A loop cysteine, its backbone hydrogen-bonded to an antibody light chain, marks this site on dynein assembly factor 5, axonemal, from Ascaridoidea. The sequence shown may be just one domain of the protein. Structures and binding effects all come from prediction, so they are presumably sensible estimates, but none is measured.

Target: MSELNIKTVTEWKALSSESLQNVLEKMTKELANKFSFSDVDVDTRKELSNLFSEYFCESSPALRRIIICCVRILARDSRHIEQLLSEKLSKYIIRSALLSDDDFPFDWDVLIEAEMCLINALFNCSSMREIFQ

Starting antibody Fv: VH: QVQLQQSGAEVMKPGASVKISCKGTGYTDDEYSVEWVKQRPGHGLERIGEIHLSLEIRNYNEKFRGKATFTADKSSKTAYMQLSSLTSEDSAVYYCARSNRRLPDDKYWGQGTSVTVSS VL: DVLMTQTPLSLPVSLGDQASISCRSSQSLLNSNGNAQLEWYLQKPGQSPKLLIYKASNRASGVPDRFSGSGSGTDFTLKISRVEAEDLGVYYCFQRQHLPYTFGGGTKLEIK

Modelled complex:
Amino acid sequence: MSELNIKTVTEWKALSSESLQNVLEKMTKELANKFSFSDVDVDTRKELSNLFSEYFCESSPALRRIIICCVRILARDSRHIEQLLSEKLSKYIIRSALLSDDDFPFDWDVLIEAEMCLINALFNCSSMREIFQ
Amino acid sequence: QVQLQQSGAEVMKPGASVKISCKGTGYTDDEYSVEWVKQRPGHGLERIGEIHLSLEIRNYNEKFRGKATFTADKSSKTAYMQLSSLTSEDSAVYYCARSNRRLPDDKYWGQGTSVTVSS
Amino acid sequence: DVLMTQTPLSLPVSLGDQASISCRSSQSLLNSNGNAQLEWYLQKPGQSPKLLIYKASNRASGVPDRFSGSGSGTDFTLKISRVEAEDLGVYYCFQRQHLPYTFGGGTKLEIK
Repeated sequence: MSELNIKTVTEWKALSSESLQNVLEKMTKELANKFSFSDVDVDTRKELSNLFSEYFCESSPALRRIIICCVRILARDSRHIEQLLSEKLSKYIIRSALLSDDDFPFDWDVLIEAEMCLINALFNCSSMREIFQ
Repeated sequence: QVQLQQSGAEVMKPGASVKISCKGTGYTDDEYSVEWVKQRPGHGLERIGEIHLSLEIRNYNEKFRGKATFTADKSSKTAYMQLSSLTSEDSAVYYCARSNRRLPDDKYWGQGTSVTVSS
Repeated sequence: DVLMTQTPLSLPVSLGDQASISCRSSQSLLNSNGNAQLEWYLQKPGQSPKLLIYKASNRASGVPDRFSGSGSGTDFTLKISRVEAEDLGVYYCFQRQHLPYTFGGGTKLEIK
């Protein structure tokens, strides 16, 4: 499996939604028990945030869930988390956690993943805590 | 002037395997997927799956897992689909199609490859 | 799998008529920005399919403006304002929202 770095994220930009879902499903399984991500630098976090934001708008519930799952796992480590949790991506995650939003398709599995992700984000990211105040 | 050229028609015996090629010309990038579609007479169209040409990420409809196998040769811009353990239900026209998520209007199809499985 | 149901199965017309083809999905095809991941294809006799409409309502490059797509969620319509001889063939809807991606059963547009 490829390492999570700027080269890998750049390659992911050309993937179909189906292929990105495949790759993220494998990566989240490999990272399931990892809690430190000091090996994921600032540039990689920025590019990953941009990629996730771009795909999220036009993705199925399954892809939205796995994107949020990936963010939840990475949010276990507070280092440079604000580079991953951009304003745009944060708003998508917050919207996914709402029970009612007429302009946003509801999915139960996505909501549950988003709520778990917000727990990690609020614990580890000060800018995220400011949004909720 | 993007073109996808597929290999010629095949007549096969039950239990054999066949490999269909799909060669792309008229473009320089390699950042796309090749999708495969089956058309049986009277049964419409079924999407089998896709392969990302350069990274060789393969995605299958579970119905075709074990039946179809995708490979690619990025240097020749050619995608391949192998069908194994052929039966009469595999008799169909098979299409390849190039797609790019960022350019949804940019869709090109091969001319189709007829596979006939006869006893 | 998402079931895509097209009606009618066969649509006989006279040249110059308006034609309307329906496609219904068993699940919503809306994505998070409100667009539906629904495509329309035309397959003329002896040819490969050609993309007409993507995201339910956007005409592909080179497609005449007599073709229009509409609908949301689960119910979609392709309209041809004035049928021409080149429009004859089989029309397929295709959903790209839920894996596995699936086609409708087809609607044959033919002369009365």

Numbering is sequential along each chain. Binder residues are marked VH or VL, and unmarked residues belong to the target. Each variant is made from and compared with the reference, the best design so far.

## Variant 1: VH 101, VL 30 and 101

The mutations are R to L at position 101 of VH, with L to Y at position 30 and Y to G at position 101 of VL. VH R101, in CDR-H3, forms a salt bridge with E54 and lies against S16 and Y55. VL L30 has no consistent contact, and VL Y101 grazes E18.

The variant is a poorer predicted binder, and its placement is uncertain. Leucine cannot form the salt bridge, though the VL mutations may also contribute.

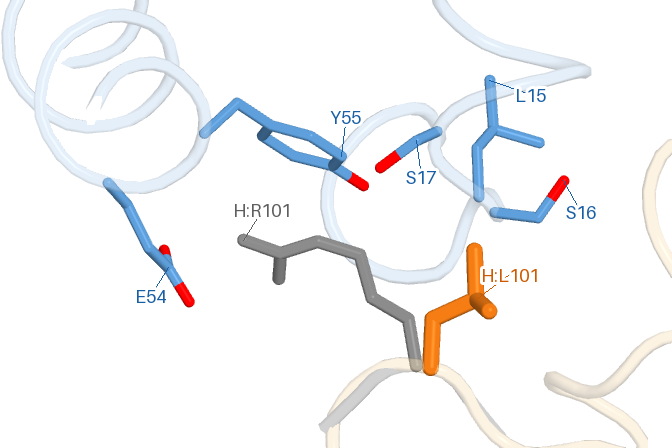
R to L at VH position 101, overlaid on the reference pose near E54 and Y55, with the old side chain gray, the new one orange and target residues blue. These views use one predicted model apiece and draw its polar contacts as dashes; the text follows the consensus of the predictions, so the two can differ.

## Variant 2: VH 33, VL 31

VH takes S to A at position 33, and VL takes N to K at position 31. VH S33 brushes S16, while VL N31, in CDR-L1, rests against E58.

A much poorer predicted binder results, with no reliable pose. Lysine might seem to suit a nearby glutamate, but the contacts leave the drop unexplained.

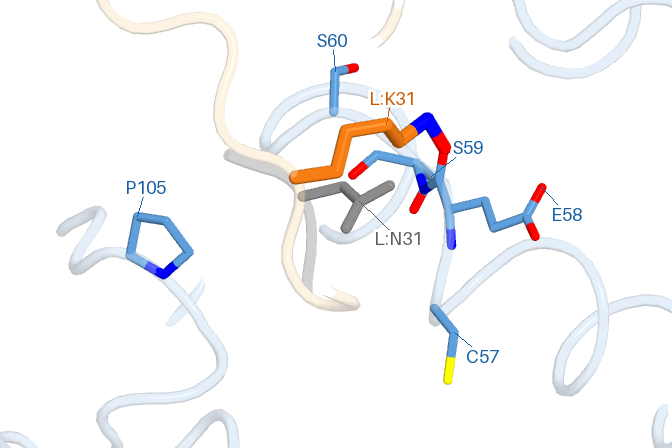
N to K at VL position 31, near C57, E58 and S59.

## Variant 3: VH 52 and 59, VL 31

CDR-H2 receives H to S at position 52 and N to D at position 59, alongside N to D at position 31 of VL. VH H52 touches L15, VH N59 lies against E18 and hydrogen-bonds to S19 and N22, and VL N31 touches E58.

This is a much poorer predicted binder, without a dependable pose. Both aspartates would sit beside target glutamates, so repulsion is plausible.

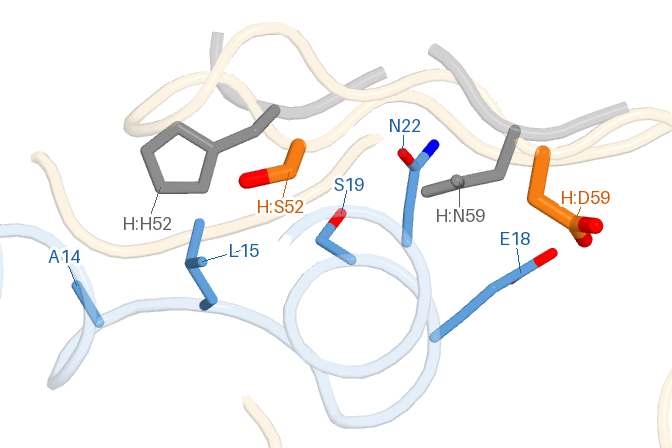
N to D at VH position 59 and H to S at VH position 52, overlaid on the reference pose near L15, E18, S19 and N22.

## Variant 4: VH 101, VL 37

R to L at position 101 of VH is paired with Q to E at position 37 of VL. VH R101 bridges to E54, and VL Q37 only skims E58.

The pair gives a much poorer predicted binder that cannot be placed reliably. Removing a positive charge and adding a negative one probably suits this acidic stretch badly.

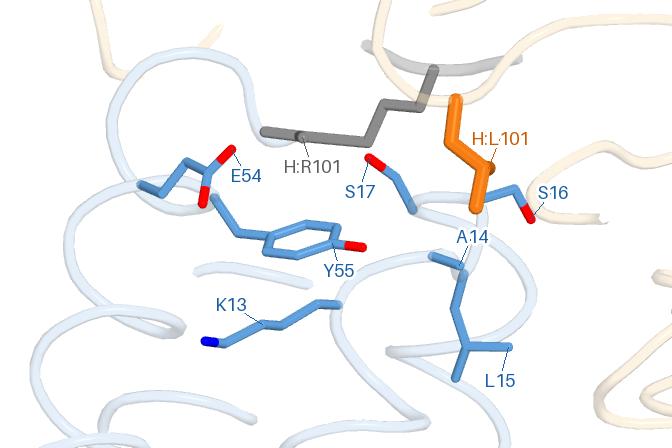
R to L at VH position 101, overlaid on the reference pose near S16, E54 and Y55.

## Variant 5: VL 30 and 32

CDR-L1 takes L to P at position 30 and S to N at position 32. VL L30 has no regular partner, whereas VL S32 hydrogen-bonds to the backbone of F56 and C57 and touches F104.

The variant is a much poorer predicted binder, and its pose is unresolved. Proline may distort the loop, or asparagine may fit badly near the phenylalanines.

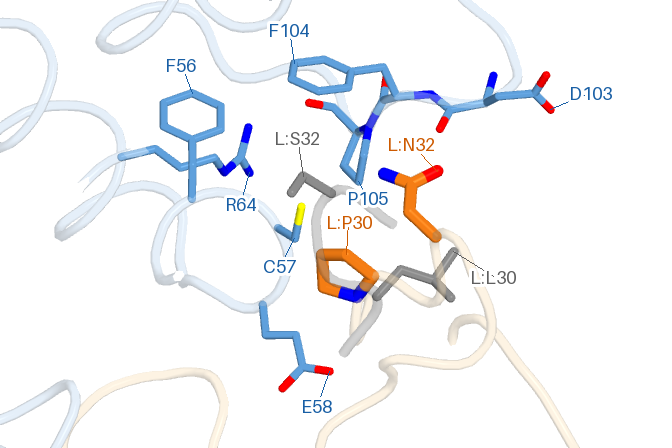
S to N at VL position 32 and L to P at VL position 30, overlaid on the reference pose near F56, C57, F104 and P105.

## Variant 6: VH 31, VL 101

The mutations are E to D at position 31 of VH and Y to E at position 101 of VL. VH E31 leans on A14, and VL Y101 grazes E18.

Together they make a much poorer predicted binder, with no trustworthy placement. The new glutamate may repel E18, and the shorter aspartate may miss A14.

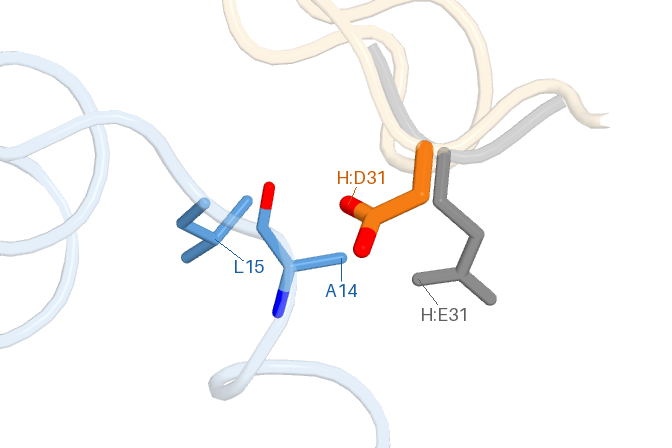
E to D at VH position 31, overlaid on the reference pose near A14 and L15.

## Variant 7: VL 98

The only mutation is H to Y at position 98 of VL, where the CDR-L3 histidine lies against P61.

The variant is a better predicted binder and becomes the reference. Tyrosine keeps the P61 contact, and its larger ring probably covers the proline better. VL Q97 gains a hydrogen bond to the S59 backbone, while VL S32 loses one to the C57 backbone.

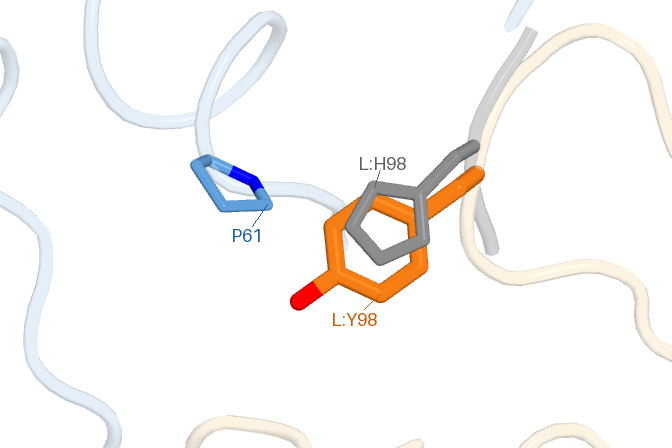
H to Y at VL position 98, beside P61.

## Variant 8: VH 59, VL 30

N to Q at position 59 of VH accompanies L to W at position 30 of VL. VH N59 hydrogen-bonds to S19 and N22, and VL L30 now brushes P105.

The outcome is a much poorer predicted binder of uncertain pose. Glutamine may be too long for those bonds, or tryptophan too bulky for the loop.

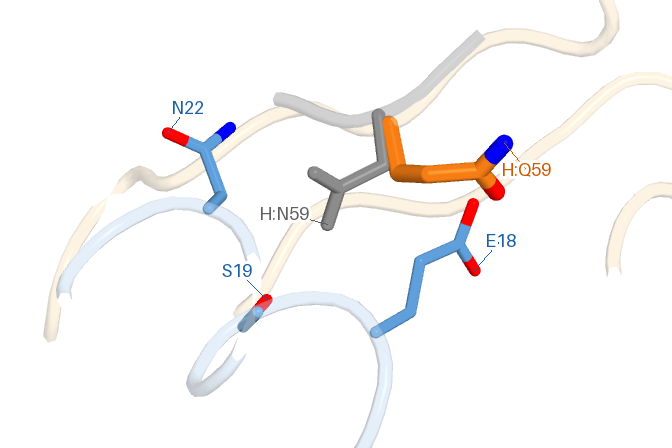
N to Q at VH position 59, overlaid on the reference pose near E18, S19 and N22.

## Variant 9: VH 52, VL 31

VH takes H to F at position 52, and VL takes N to V at position 31. VH H52 touches L15, and VL N31 touches C57 and E58.

This better predicted binder is the new reference. VH F52 reaches A14 as well as L15, and VL V31 stays against E58. VL S32 regains its bond to C57, while the contact of VH L55 with L15 and the bond from VL Q97 to S59 disappear. A nonpolar ring plausibly suits A14 and L15, but either mutation could account for the gain.

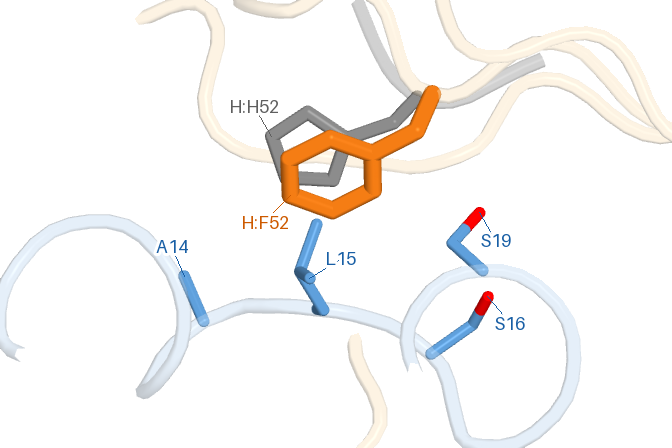
H to F at VH position 52, beside A14 and L15.

## Variant 10: VH 101

Here the sole mutation is R to V at position 101 of VH, the residue that meets E54, S16 and Y55.

Valine yields a much poorer predicted binder, with no settled pose. This isolates the position and suggests that arginine's charge and reach matter, consistent with both leucine variants.

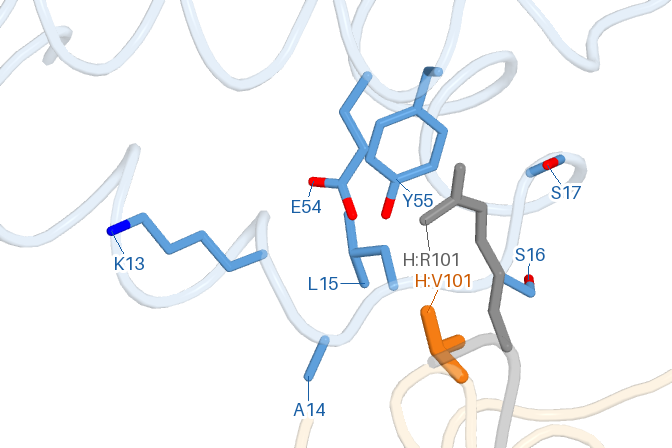
R to V at VH position 101, overlaid on the reference pose near S16, E54 and Y55.

## Variant 11: VH 52 and 102, VL 99

VH receives F to N at position 52 and R to W at position 102, and VL receives L to E at position 99. VH F52 covers A14 and L15, VH R102 bonds to the K13 backbone and bridges to E54, and VL L99 rests against E18.

The variant is a much poorer predicted binder and cannot be positioned reliably. Lost packing, a lost salt bridge and repulsion from E18 are all possible causes.

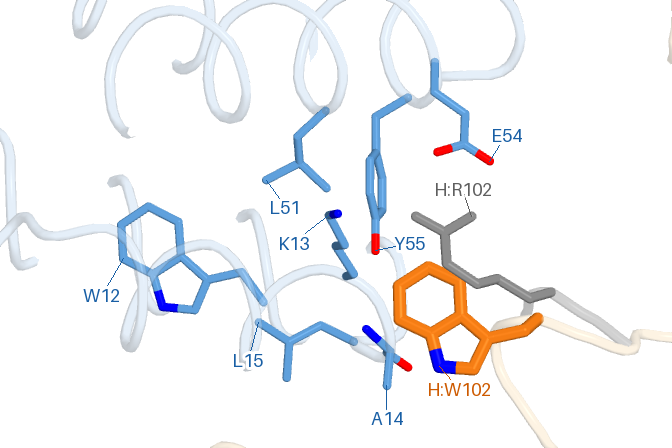
R to W at VH position 102, overlaid on the reference pose near K13 and E54.

## Variant 12: VH 57, VL 32 and 97

I to V at position 57 of VH joins S to L at position 32 and Q to L at position 97 of VL. VH I57 touches L15, S19, N22 and V23. VL S32 bonds to the C57 backbone and touches F104, and VL Q97 lies against S60.

The combination is a better predicted binder and takes over as the reference. VL L32 nestles against F56, C57 and F104, keeping the backbone-to-backbone bond with C57. VH V57 gives up L15, which VH L55 regains, and VL L97 stays against S60. Filling the hydrophobic patch is a likely benefit, though no mutation is isolated.

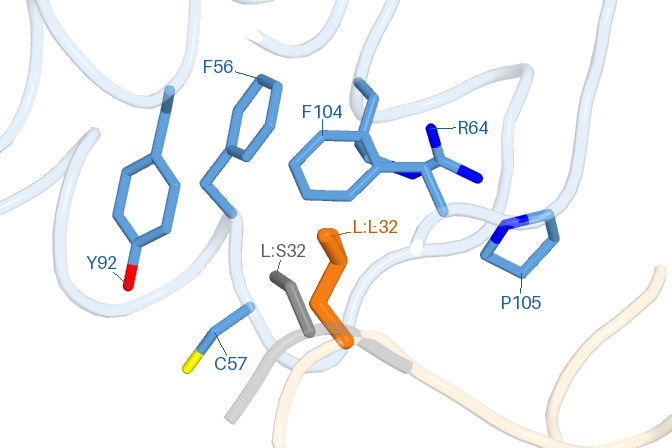
S to L at VL position 32, beside F56, C57 and F104.

## Variant 13: VL 33

The mutation is N to H at position 33 of VL. VL N33 touches C57, pairs with its backbone and hydrogen-bonds to E58.

The variant is an about equally good predicted binder, so the reference stays. Histidine keeps the C57 contacts but loses the E58 bond, while VL L97 picks up S59. That bond seems dispensable.

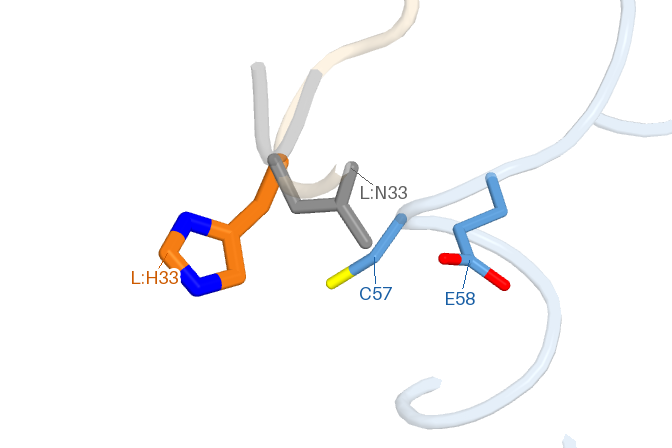
N to H at VL position 33, beside C57 and E58.

## Variant 14: VH 52 and 57

CDR-H2 takes F to L at position 52 and V to Y at position 57. VH F52 covers A14 and L15, and VH V57 touches S19, N22 and V23.

A poorer predicted binder results. VH L52 misses A14, and VH Y57 trades N22 for L15. Hydrogen bonds from VH E50 to S19 and from the VH R58 backbone to N22 vanish, and VH L55 leaves L15. The bulky tyrosine may displace the loop.

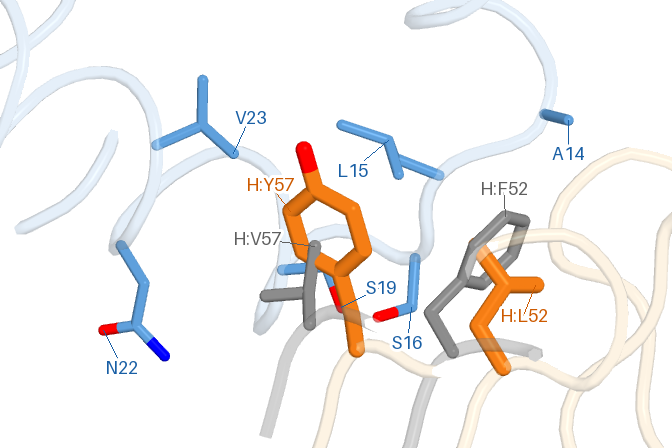
V to Y at VH position 57 and F to L at VH position 52, near A14, L15, S19, N22 and V23.

## Variant 15: VH 33 and 55, VL 30

The mutations are S to V at position 33 and L to F at position 55 of VH, plus L to P at position 30 of VL. VH S33 grazes S16, VH L55 touches E11 and L15, and VL L30 brushes P105.

This is a much poorer predicted binder. VH V33 still grazes S16, VH F55 adds W12, VL P30 rests against P105, and VH R101 gains a salt bridge to E58. However, the backbone bonds of VH R58 to N22 and VL N33 to C57 are lost, which may outweigh those gains. Proline appears in variant 5 too, making it a suspect.

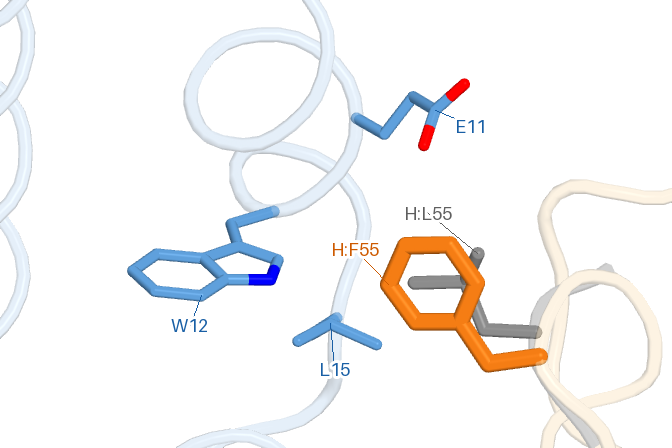
L to F at VH position 55, beside E11, W12 and L15.

## Variant 16: VH 52, VL 33 and 98

F to D at position 52 of VH comes with N to I at position 33 and Y to S at position 98 of VL. VH F52 covers A14 and L15, VL N33 bonds to C57 and E58, and VL Y98 lies against P61.

The variant is a poorer predicted binder. VH D52 loses A14 but hydrogen-bonds to S16 and S19. VL I33 keeps C57 and reaches Y92, with VL Q37 now bonding to E58, while VL S98 lets go of P61. The new polar contacts probably fail to make up for the lost aromatic packing.

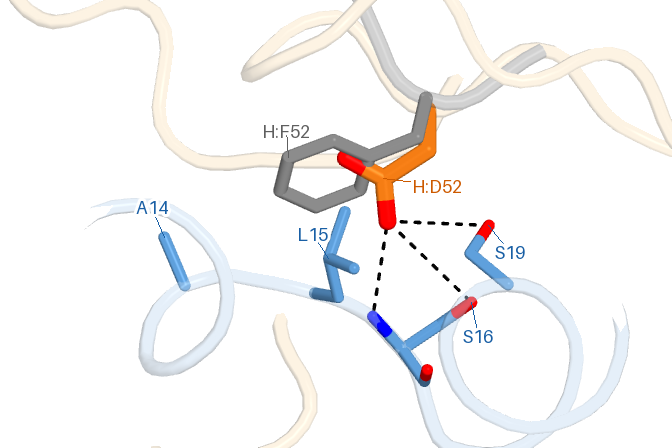
F to D at VH position 52, near A14, L15, S16 and S19.

## The final design

Variant 12 is the best overall, a much better predicted binder than the start, with a confidently modelled interface. It carries VH F52 and V57, and VL V31, L32, L97 and Y98.

Final sequence: VH: QVQLQQSGAEVMKPGASVKISCKGTGYTDDEYSVEWVKQRPGHGLERIGEIFLSLEVRNYNEKFRGKATFTADKSSKTAYMQLSSLTSEDSAVYYCARSNRRLPDDKYWGQGTSVTVSS VL: DVLMTQTPLSLPVSLGDQASISCRSSQSLLVLNGNAQLEWYLQKPGQSPKLLIYKASNRASGVPDRFSGSGSGTDFTLKISRVEAEDLGVYYCFQRLYLPYTFGGGTKLEIK

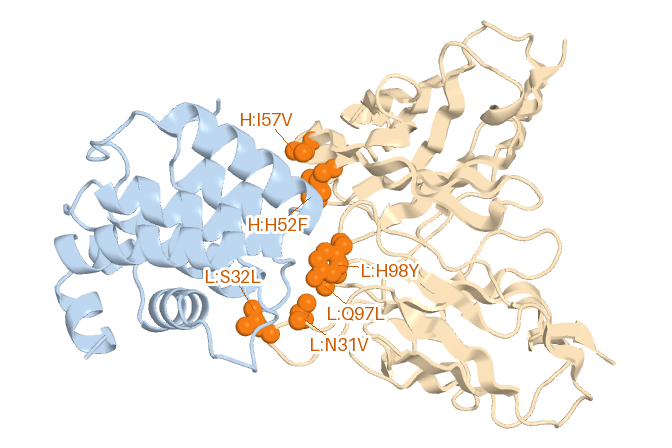
The final complex, with the target pale blue, the binder pale orange and side chains that differ from the start as orange spheres.

## What the predictions favor

The predictions favor positive charge facing the target's glutamates: VH R101 and R102 at E54, VH R47 at E18, and VL K55 at E58. They also favor nonpolar coverage, with an aromatic ring at VH 52 over A14 and L15, tyrosine at VL 98 over P61, and leucine at VL 32 against F56 and F104. Only VH R101 and VL Y98 are supported by single mutations.

Around S19 and N22, the better predicted binders keep VH E50 and N59 as hydrogen-bond partners and a compact side chain at VH 57. They also preserve the CDR-L1 backbone pairing with C57, where VL 33 accepts asparagine or histidine.

Avoid replacing VH R101 with an aliphatic residue. On the weaker evidence of combined mutations, also avoid new acidic side chains near E18 or E58, proline or large aromatics at VL 30, and added bulk at VH 55 or 57.